# Shaping an antibody Fv against a VRR-NUC domain protein

The target is a VRR-NUC domain-containing protein from Pyramidobacter.

Target sequence, whose residues carry no chain prefix: MLEKDLEKYFNAAAERKGYMSLKFVSPAWRGVPDRIVFGAGRCYLVEFKNGLEGRLSKLQEFMFWRFKIRGFPVTVLRTKEEVDLFVDGLSSVRLSASGDRVDP

Starting heavy (HC) and light (LC) chains, each numbered sequentially: VH: EVQLVESGGGLVQPGGSLRLSCATSGYTYEFYIFHWMRQAPGKGLEWVAGIEAEFGLKSHNQRFMDRFTISVDKSTSTAYMQMNSLRAEDTAVYYCARHDFGDDEDSQTDDFVWGQGTLVTVSS VL: DIQMTQSPSSLSASVGDRVTITCRASQDIYSSLNWYQQKPGKAPKLLIYYGSRLASGVPSRFSGSGSGTDYTLTISSLQPEDFATYYCQQDYFAPLTFGQGTKVEIK

Here is the predicted structure of the unmutated complex.
């Protein structure tokens, strides 16, 4: 499965639960994860790799540690099963007719 | 070959303080992370703290409250751990470990390197 | 904190045996798991990182597998130099945490 196919699958599943998945780009910083994901008052960082053979670069490993120690671990998803596991763990978000959150 | 040498261990009374050092020798990289781990006699390994060298961003195991503080001197590639309010249960071999991040993905120096350990004994 | 539970706590095996050690995390860690070998009086040595990657210079008889919460270290044909204690360690969340260790003794 190509990383782009896995990413597309993830985005659809996350959006169904009311999460906003954005491409994460940092021109000054190499090794940032593929996506930043928002919903239910929380932020998640996600990286996609092709199967168990996919590898983080050393710059990604170093950058991901920086996020981790600030309380934002980067979740590396390599299979559809791992995506399902991650997305199933997310709380659903419902928006009111005005787009406001249902809960405080 | 990258080597780490811990120092500063020894015998100290309860309530006392020690400062551990971890000096790097050999070829090094610009980006790296130091960790301190410990191992009480006959027990398993425990992570104490970590620090990345570029910005000095650090994380401490909250199990030790604020008693232990990691730091790094980038100019000398030396990590430190200040240990205060020491207790008998802090008796352990303290290891530093270093993870280097090279420019080249194929660098053979990207593995974790551990020091030999330094013994801290806390007793009356 | 993520708790790591190893099984068994010790085992005895003969040279040439296949040895399997398991490690269970208290939550999903998405393969952010390392395996270490420690011989008496020595510092730990990294064997496997990221769940299944062999560290530099580690013999191919060592392998790592697993996903989610359950991970396994396998030694395909035990050698005399493999007598040691083995630890798993997660690096998904801080604080980093180790399993309690598995002591492998030659029968």
């Amino acid at each position: 499965m190509l990383e782009k196919d896995l990413e597309k699958y993830f985005n659809a599943a996350a959006e169904r639960k009311g999460y906003m998945s954005l491409k994460f780009v940092s021109p000054a910083w190499r090794g940032v994860p593929d996506r930043i994901v928002f919903g239910a008052g929380r932020c998640y960082l996600v990286e996609f790799k092709n199967g168990l053979e996919g590898r983080l670069s050393k710059l990604q490993e170093f950058m991901f540690w920086r996020f981790k120690i600030r309380g934002f671990p980067v979740t590396v998803l390599r299979t559809k099963e791992e995506v399902d596991l991650f997305v199933d763990g997310l709380s659903s978000v419902r928006l009111s007719a005005s787009g406001d959150r249902v809960d405080p | 070959e990258v080597q780490l040498v811990e120092s500063g261990g020894g015998l100290v009374q309860p309530g006392g303080s020690l400062r551990l050092s971890c000096a790097t020798s050999g070829y090094t990289y610009e980006f790296y992370i130091f960790h301190w781990m410990r191992q009480a006699p006959g027990k398993g390994l425990e992570w104490v703290a970590g620090i990345e060298a570029e910005f000095g961003l650090k994380s401490h195991n909250q199990r030790f409250m604020d008693r232990f503080t990691i730091s790094v001197d980038k100019s000398t590639s030396t990590a430190y751990m200040q240990m205060n309010s020491l207790r008998a249960e802090d008796t352990a071999v303290y290891y530093c470990a270093r993870h280097d991040f090279g420019d080249d993905e194929d660098s053979q120096t990207d593995d974790f390197v551990w020091g030999q350990g330094t013994l801290v004994t806390v007793s009356s | 904190d993520i708790q790591m539970t190893q099984s068994p706590s010790s085992l005895s095996a003969s040279v040439g045996d296949r040895v399997t050690i398991t490690c269970r995390a208290s939550q999903d860690i998405y393969s952010s798991l390392n395996w270490y070998q420690q011989k008496p009086g020595k510092a730990p040595k990294l064997l496997i990182y990221y769940g299944s990657r062999l560290a530099s210079g580690v013999p191919s008889r060592f392998s790592g597998s697993g996903s989610g919460t359950d991970y396994t270290l396998t030694i395909s044909s035990l050698q005399p130099e493999d007598f040691a204690t083995y630890y798993c360690q997660q690096d998904y969340f801080a604080p980093l945490t180790f399993g309690q260790g598995t002591k492998v003794e030659i029968k």

All structures and binding outcomes here come from computation, and none from experiment.

## The heavy chain around F62

What does HC I33V, in CDR-H1, do to the starting design?

It is predicted to leave binding about the same, so the start remains the running best. Valine is one carbon shorter than isoleucine but still rests against the target's F62 and W65, apparently covering these rings just as well.

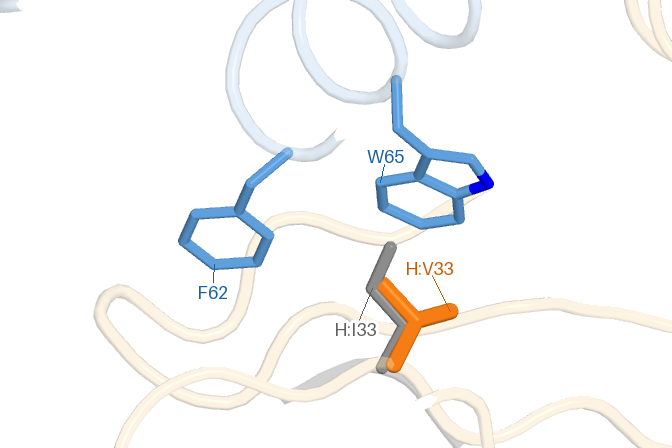
HC I33V beside F62 and W65, with the old side chain gray, the new one orange and target residues blue. Dashes in these pictures mark polar contacts in a single prediction; the text follows the consensus of the predictions, so the two can differ.

What happens with HC F101N, in CDR-H3?

Predicted binding hardly moves, and the swap is dropped. Phenylalanine lies against K58, E61 and F62 on a target helix, while the smaller, polar asparagine reaches only K58. LC Y30 also loses L77. The contacts do not explain why these losses cost so little.

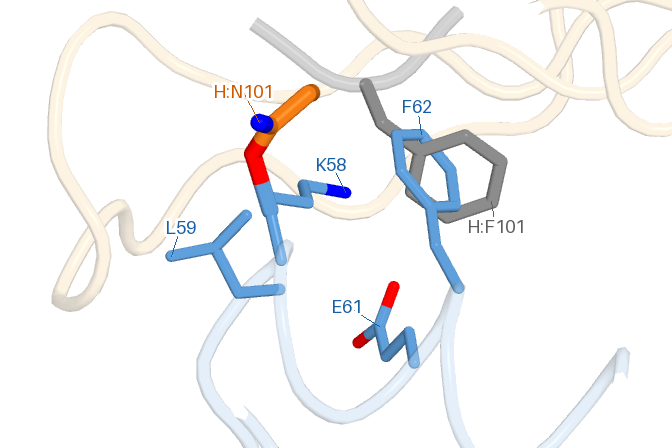
HC F101N with target residues K58, L59, E61 and F62.

## The light chain and CDR-H3

How does LC F93T, in CDR-L3, fare?

It is predicted to stabilize the complex greatly, and this candidate becomes the running best. Both side chains touch P73 in a target loop. Elsewhere, HC F31 gains L59, HC F101 gains W65, and HC E52 trades W65 for I69. Removing the bulky ring may let the whole Fv settle more comfortably.

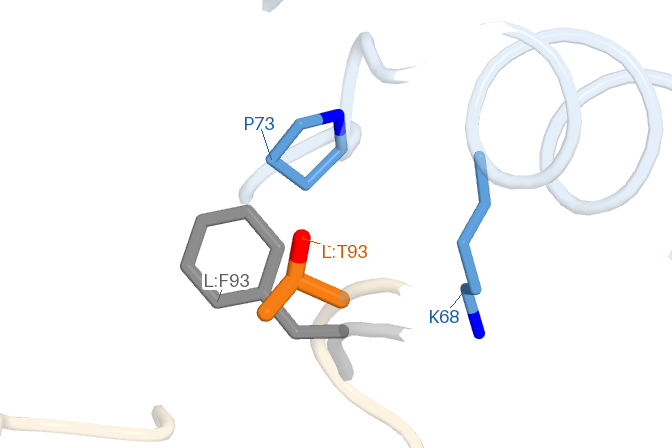
LC F93T near the target's K68 and P73.

What if HC F31I, HC D110E and LC Y50E are made together?

This candidate is predicted to impair binding severely and is discarded. In CDR-H1, isoleucine keeps F62 but loses L59. In CDR-L2, LC E50 replaces tyrosine's packing against R78 with a salt bridge, yet both new glutamates lie near the target's acidic E61. HC H35 and HC F101 also lose W65, although HC E52 regains it. Charge repulsion is a plausible cause, but no swap is isolated.

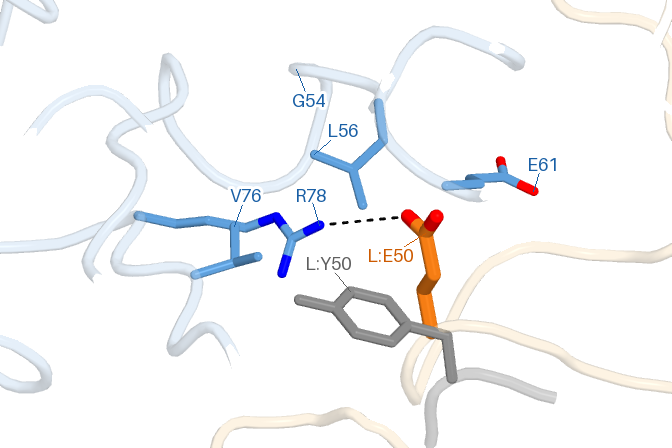
LC Y50E among target residues G54, L56, E61, V76 and R78.

What comes of combining HC D106E, LC D91W and LC T93K?

A large destabilization is predicted, so the running best stands. In that design, LC D91 lies against W65 and makes a backbone hydrogen bond to K68, LC T93 meets P73, and HC D106 grazes R55 and K58. The candidate cannot be placed reliably on the target, leaving its contacts unknown. Tryptophan may be too large for this part of CDR-L3.

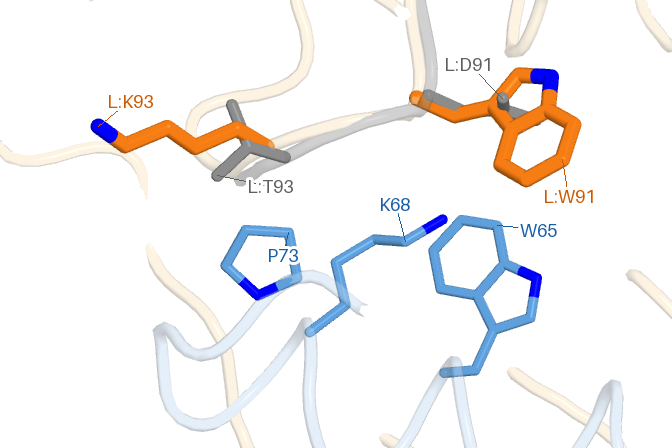
LC D91W and LC T93K laid onto the earlier design's pose, with the target's W65, K68 and P73.

How does the complex respond to the framework swap LC Y49D?

The swap is predicted to impair binding and is not kept. Tyrosine only brushes R55, and aspartate finds no lasting partner despite its opposite charge. Nearby, LC Y50 loses R78 and LC R53 loses its hydrogen bond to the G54 backbone, suggesting that the ring helps position CDR-L2.

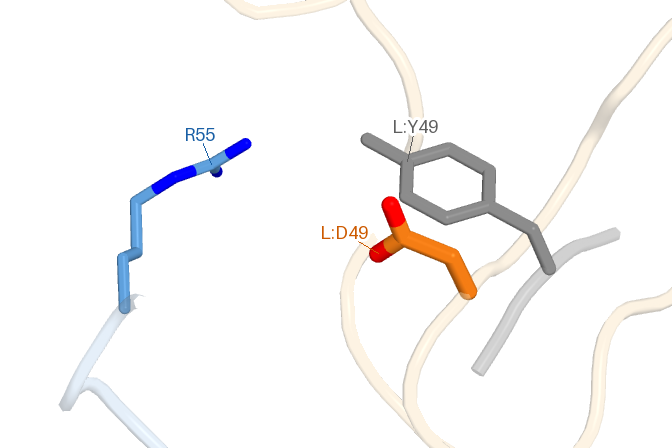
LC Y49D and the target's R55.

## The loops around W65, R66 and K68

What is the effect of HC F55W, in CDR-H2?

Binding is predicted to stay level, and phenylalanine remains. Either ring sits against W29 and R66, while HC F31 loses L59 in the candidate. The site seems to accept a larger aromatic group without rewarding it.

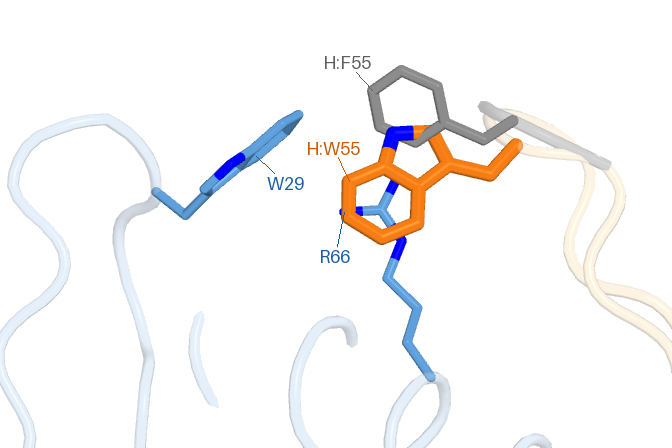
HC F55W beside the target's W29 and R66.

Where do HC F31L, HC D104E and HC D110E lead?

Together they make little predicted difference and are left behind. Leucine holds F62 but not L59. In CDR-H3, HC E104 skims K58 as aspartate does, and HC E110 has no stable contact. Since HC D110E is tolerated here, the earlier loss involving it more likely reflects LC Y50E, HC F31I or the combination.

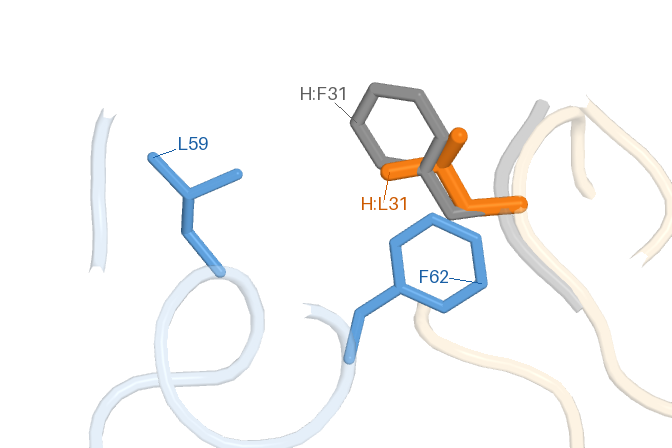
HC F31L with the target's L59 and F62.

And HC K58Q together with LC D91W and LC T93G?

These swaps are predicted to destabilize the complex sharply, and none is retained. No dependable binding arrangement emerges, so the CDR-L3 contacts with W65, K68 and P73 cannot be followed, nor can the faint touch of HC K58 on I69. Both candidates carrying LC D91W behave this way, making it the main suspect, though it is never tested alone.

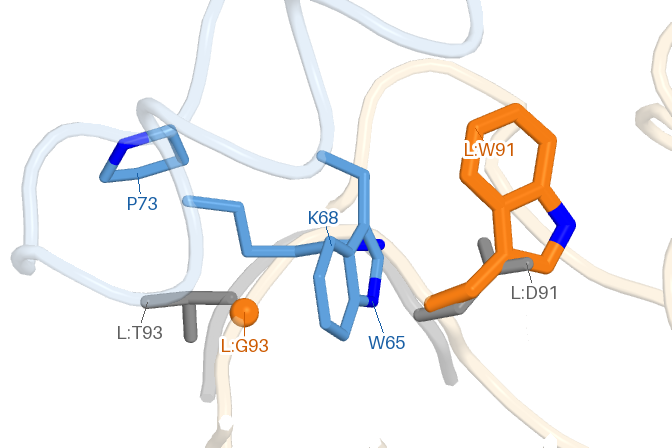
LC D91W and LC T93G with target residues W65, K68 and P73.

What does HC L57A, in CDR-H2, bring?

It is predicted to improve binding and joins LC F93T in the running best. Leucine leans on R66 and R70, whereas alanine touches only R70. HC E52 moves its salt bridge from R66 to R70 and loses I69, and HC F31 loses L59. The smaller side chain may give these arginines room to pair more favorably with the acidic loop.

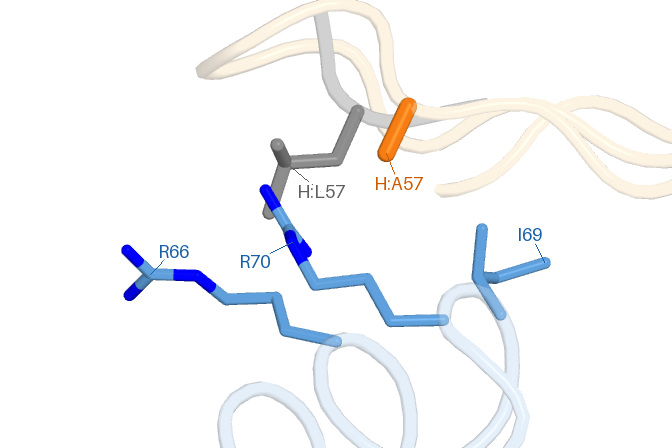
HC L57A near the target's R66, I69 and R70.

How do HC F31Y, HC G102S and LC A94V work as a set?

The set is predicted to stabilize the complex, and all three enter the running best. HC Y31 keeps an aromatic ring on F62. HC S102 lacks a steady partner, where glycine lightly touches K58. In CDR-L3, valine turns alanine's glancing contact with K68 into real packing, while HC I33 gains I69 and LC Y92 gains P73. A closer fit along the lysine's hydrocarbon stem could contribute, but the credit belongs to the group.

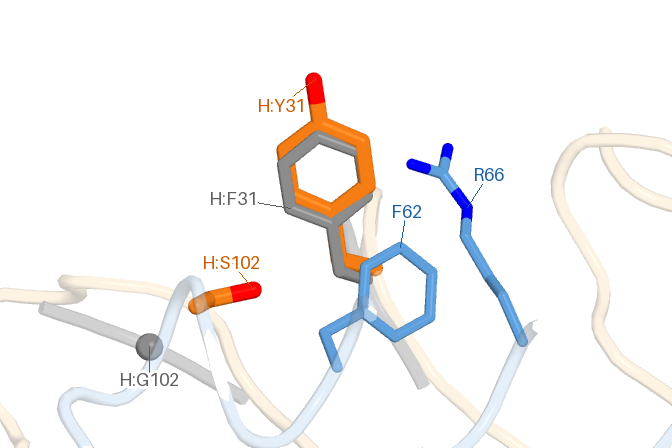
HC F31Y and HC G102S with the target's F62 and R66.

## CDR-L1 near R78 and E82

What changes with LC S31R, in CDR-L1?

The prediction is essentially unchanged, so serine stays. It scarcely reaches E82, whereas arginine forms a salt bridge there and lies against L52. Arginine also brings its positive charge close to R78, which may cancel the benefit.

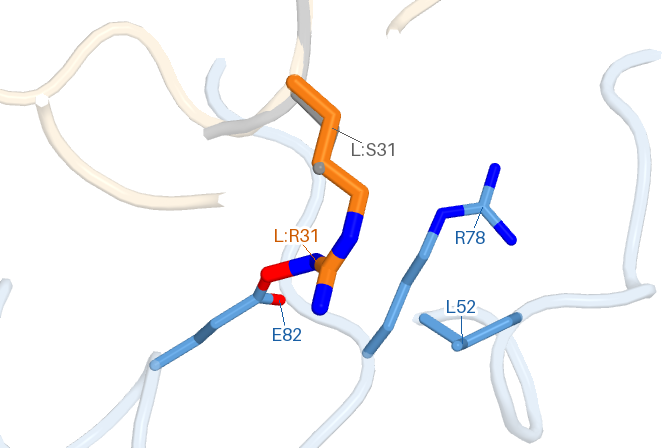
LC S31R among the target's L52, R78 and E82.

What if LC S31R comes with HC K58T and HC Q108L?

Predicted binding again matches the running best, which is kept. The arginine finds the same mix of attraction and repulsion. HC T58 grazes I69 as lysine does, and HC 108 has no consistent target contact as either glutamine or leucine. HC E52 picks up I69 without evident benefit.

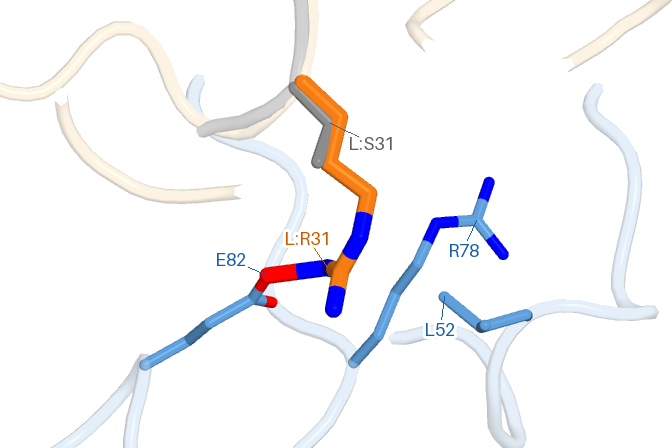
LC S31R in this combination, with target residues L52, R78 and E82.

## Along the target from R55 to R70

What follows from HC Y31F, HC F101L and LC Y49F?

The candidate is predicted to impair binding greatly and is set aside. HC F31 still meets F62, but leucine at HC 101 touches K58 and E61 where phenylalanine covers E61, F62 and W65. Without its hydroxyl, LC 49 loses a hydrogen bond to R55. CDR-H2 also shifts, giving up R70 for contacts with F62 and W65. HC F101N is neutral in the starting design, so losing that ring may not be the whole explanation.

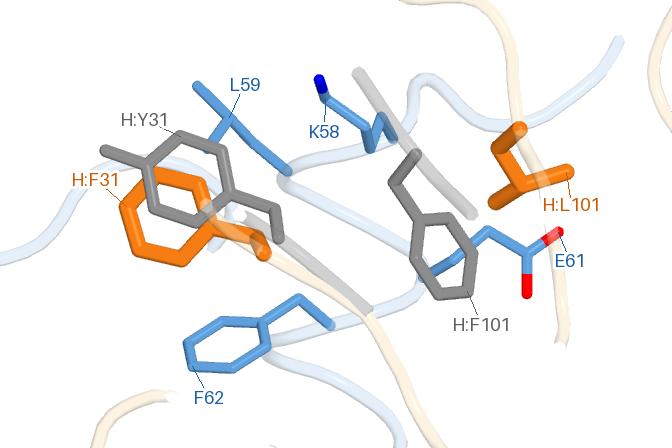
HC F101L and HC Y31F, with the old binder laid onto the new pose, beside the target's K58, L59, E61 and F62.

How does HC S59N, in CDR-H2, compare?

It is predicted neither to improve nor to impair binding appreciably, and it is not adopted. Serine just reaches I69, while the longer asparagine rests against it and hydrogen bonds to its backbone. The cost of stripping water from the amide may offset that bond.

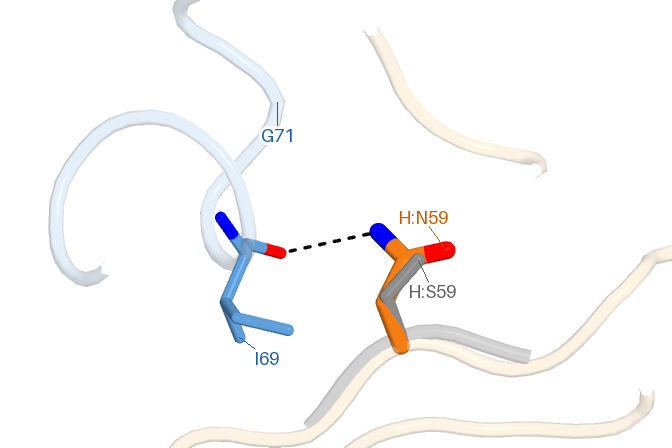
HC S59N beside the target's I69 and G71.

## The whole interface

Which design comes out best?

It carries HC F31Y, HC L57A, HC G102S, LC F93T and LC A94V, and is predicted to bind far better than the start.

Its sequences: VH: EVQLVESGGGLVQPGGSLRLSCATSGYTYEYYIFHWMRQAPGKGLEWVAGIEAEFGAKSHNQRFMDRFTISVDKSTSTAYMQMNSLRAEDTAVYYCARHDFSDDEDSQTDDFVWGQGTLVTVSS VL: DIQMTQSPSSLSASVGDRVTITCRASQDIYSSLNWYQQKPGKAPKLLIYYGSRLASGVPSRFSGSGSGTDYTLTISSLQPEDFATYYCQQDYTVPLTFGQGTKVEIK

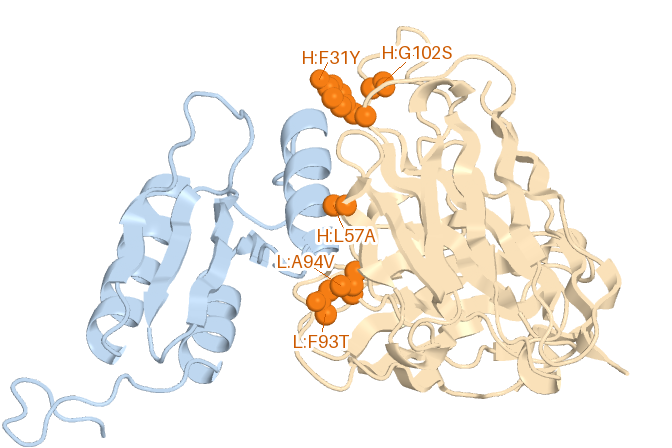
The final complex, with the target pale blue, the binder pale orange and side chains that differ from the start as orange spheres.

What does this target want from a binder?

The predictions favor rings and nonpolar side chains over F62 and W65, supplied by HC Y31, HC I33, HC H35, HC H99, HC F101 and LC L96. Acidic HC E52 and HC E54 complement the basic patch of R66 and R70, and an aromatic residue at HC 55 covers W29. Tyrosines at LC 30 and LC 92 lie on the strand around T75, while those at LC 49 and LC 50 meet R55 and R78.

The clearest predicted gains come from smaller side chains, threonine at LC 93 and alanine at HC 57. Valine at LC 94 is favored as part of a set, and extra polar bonds from LC 31 or HC 59 bring no clear gain. The predictions argue against aspartate at LC 49 and, less certainly because the swaps come in groups, against tryptophan at LC 91 and new negative charge near E61.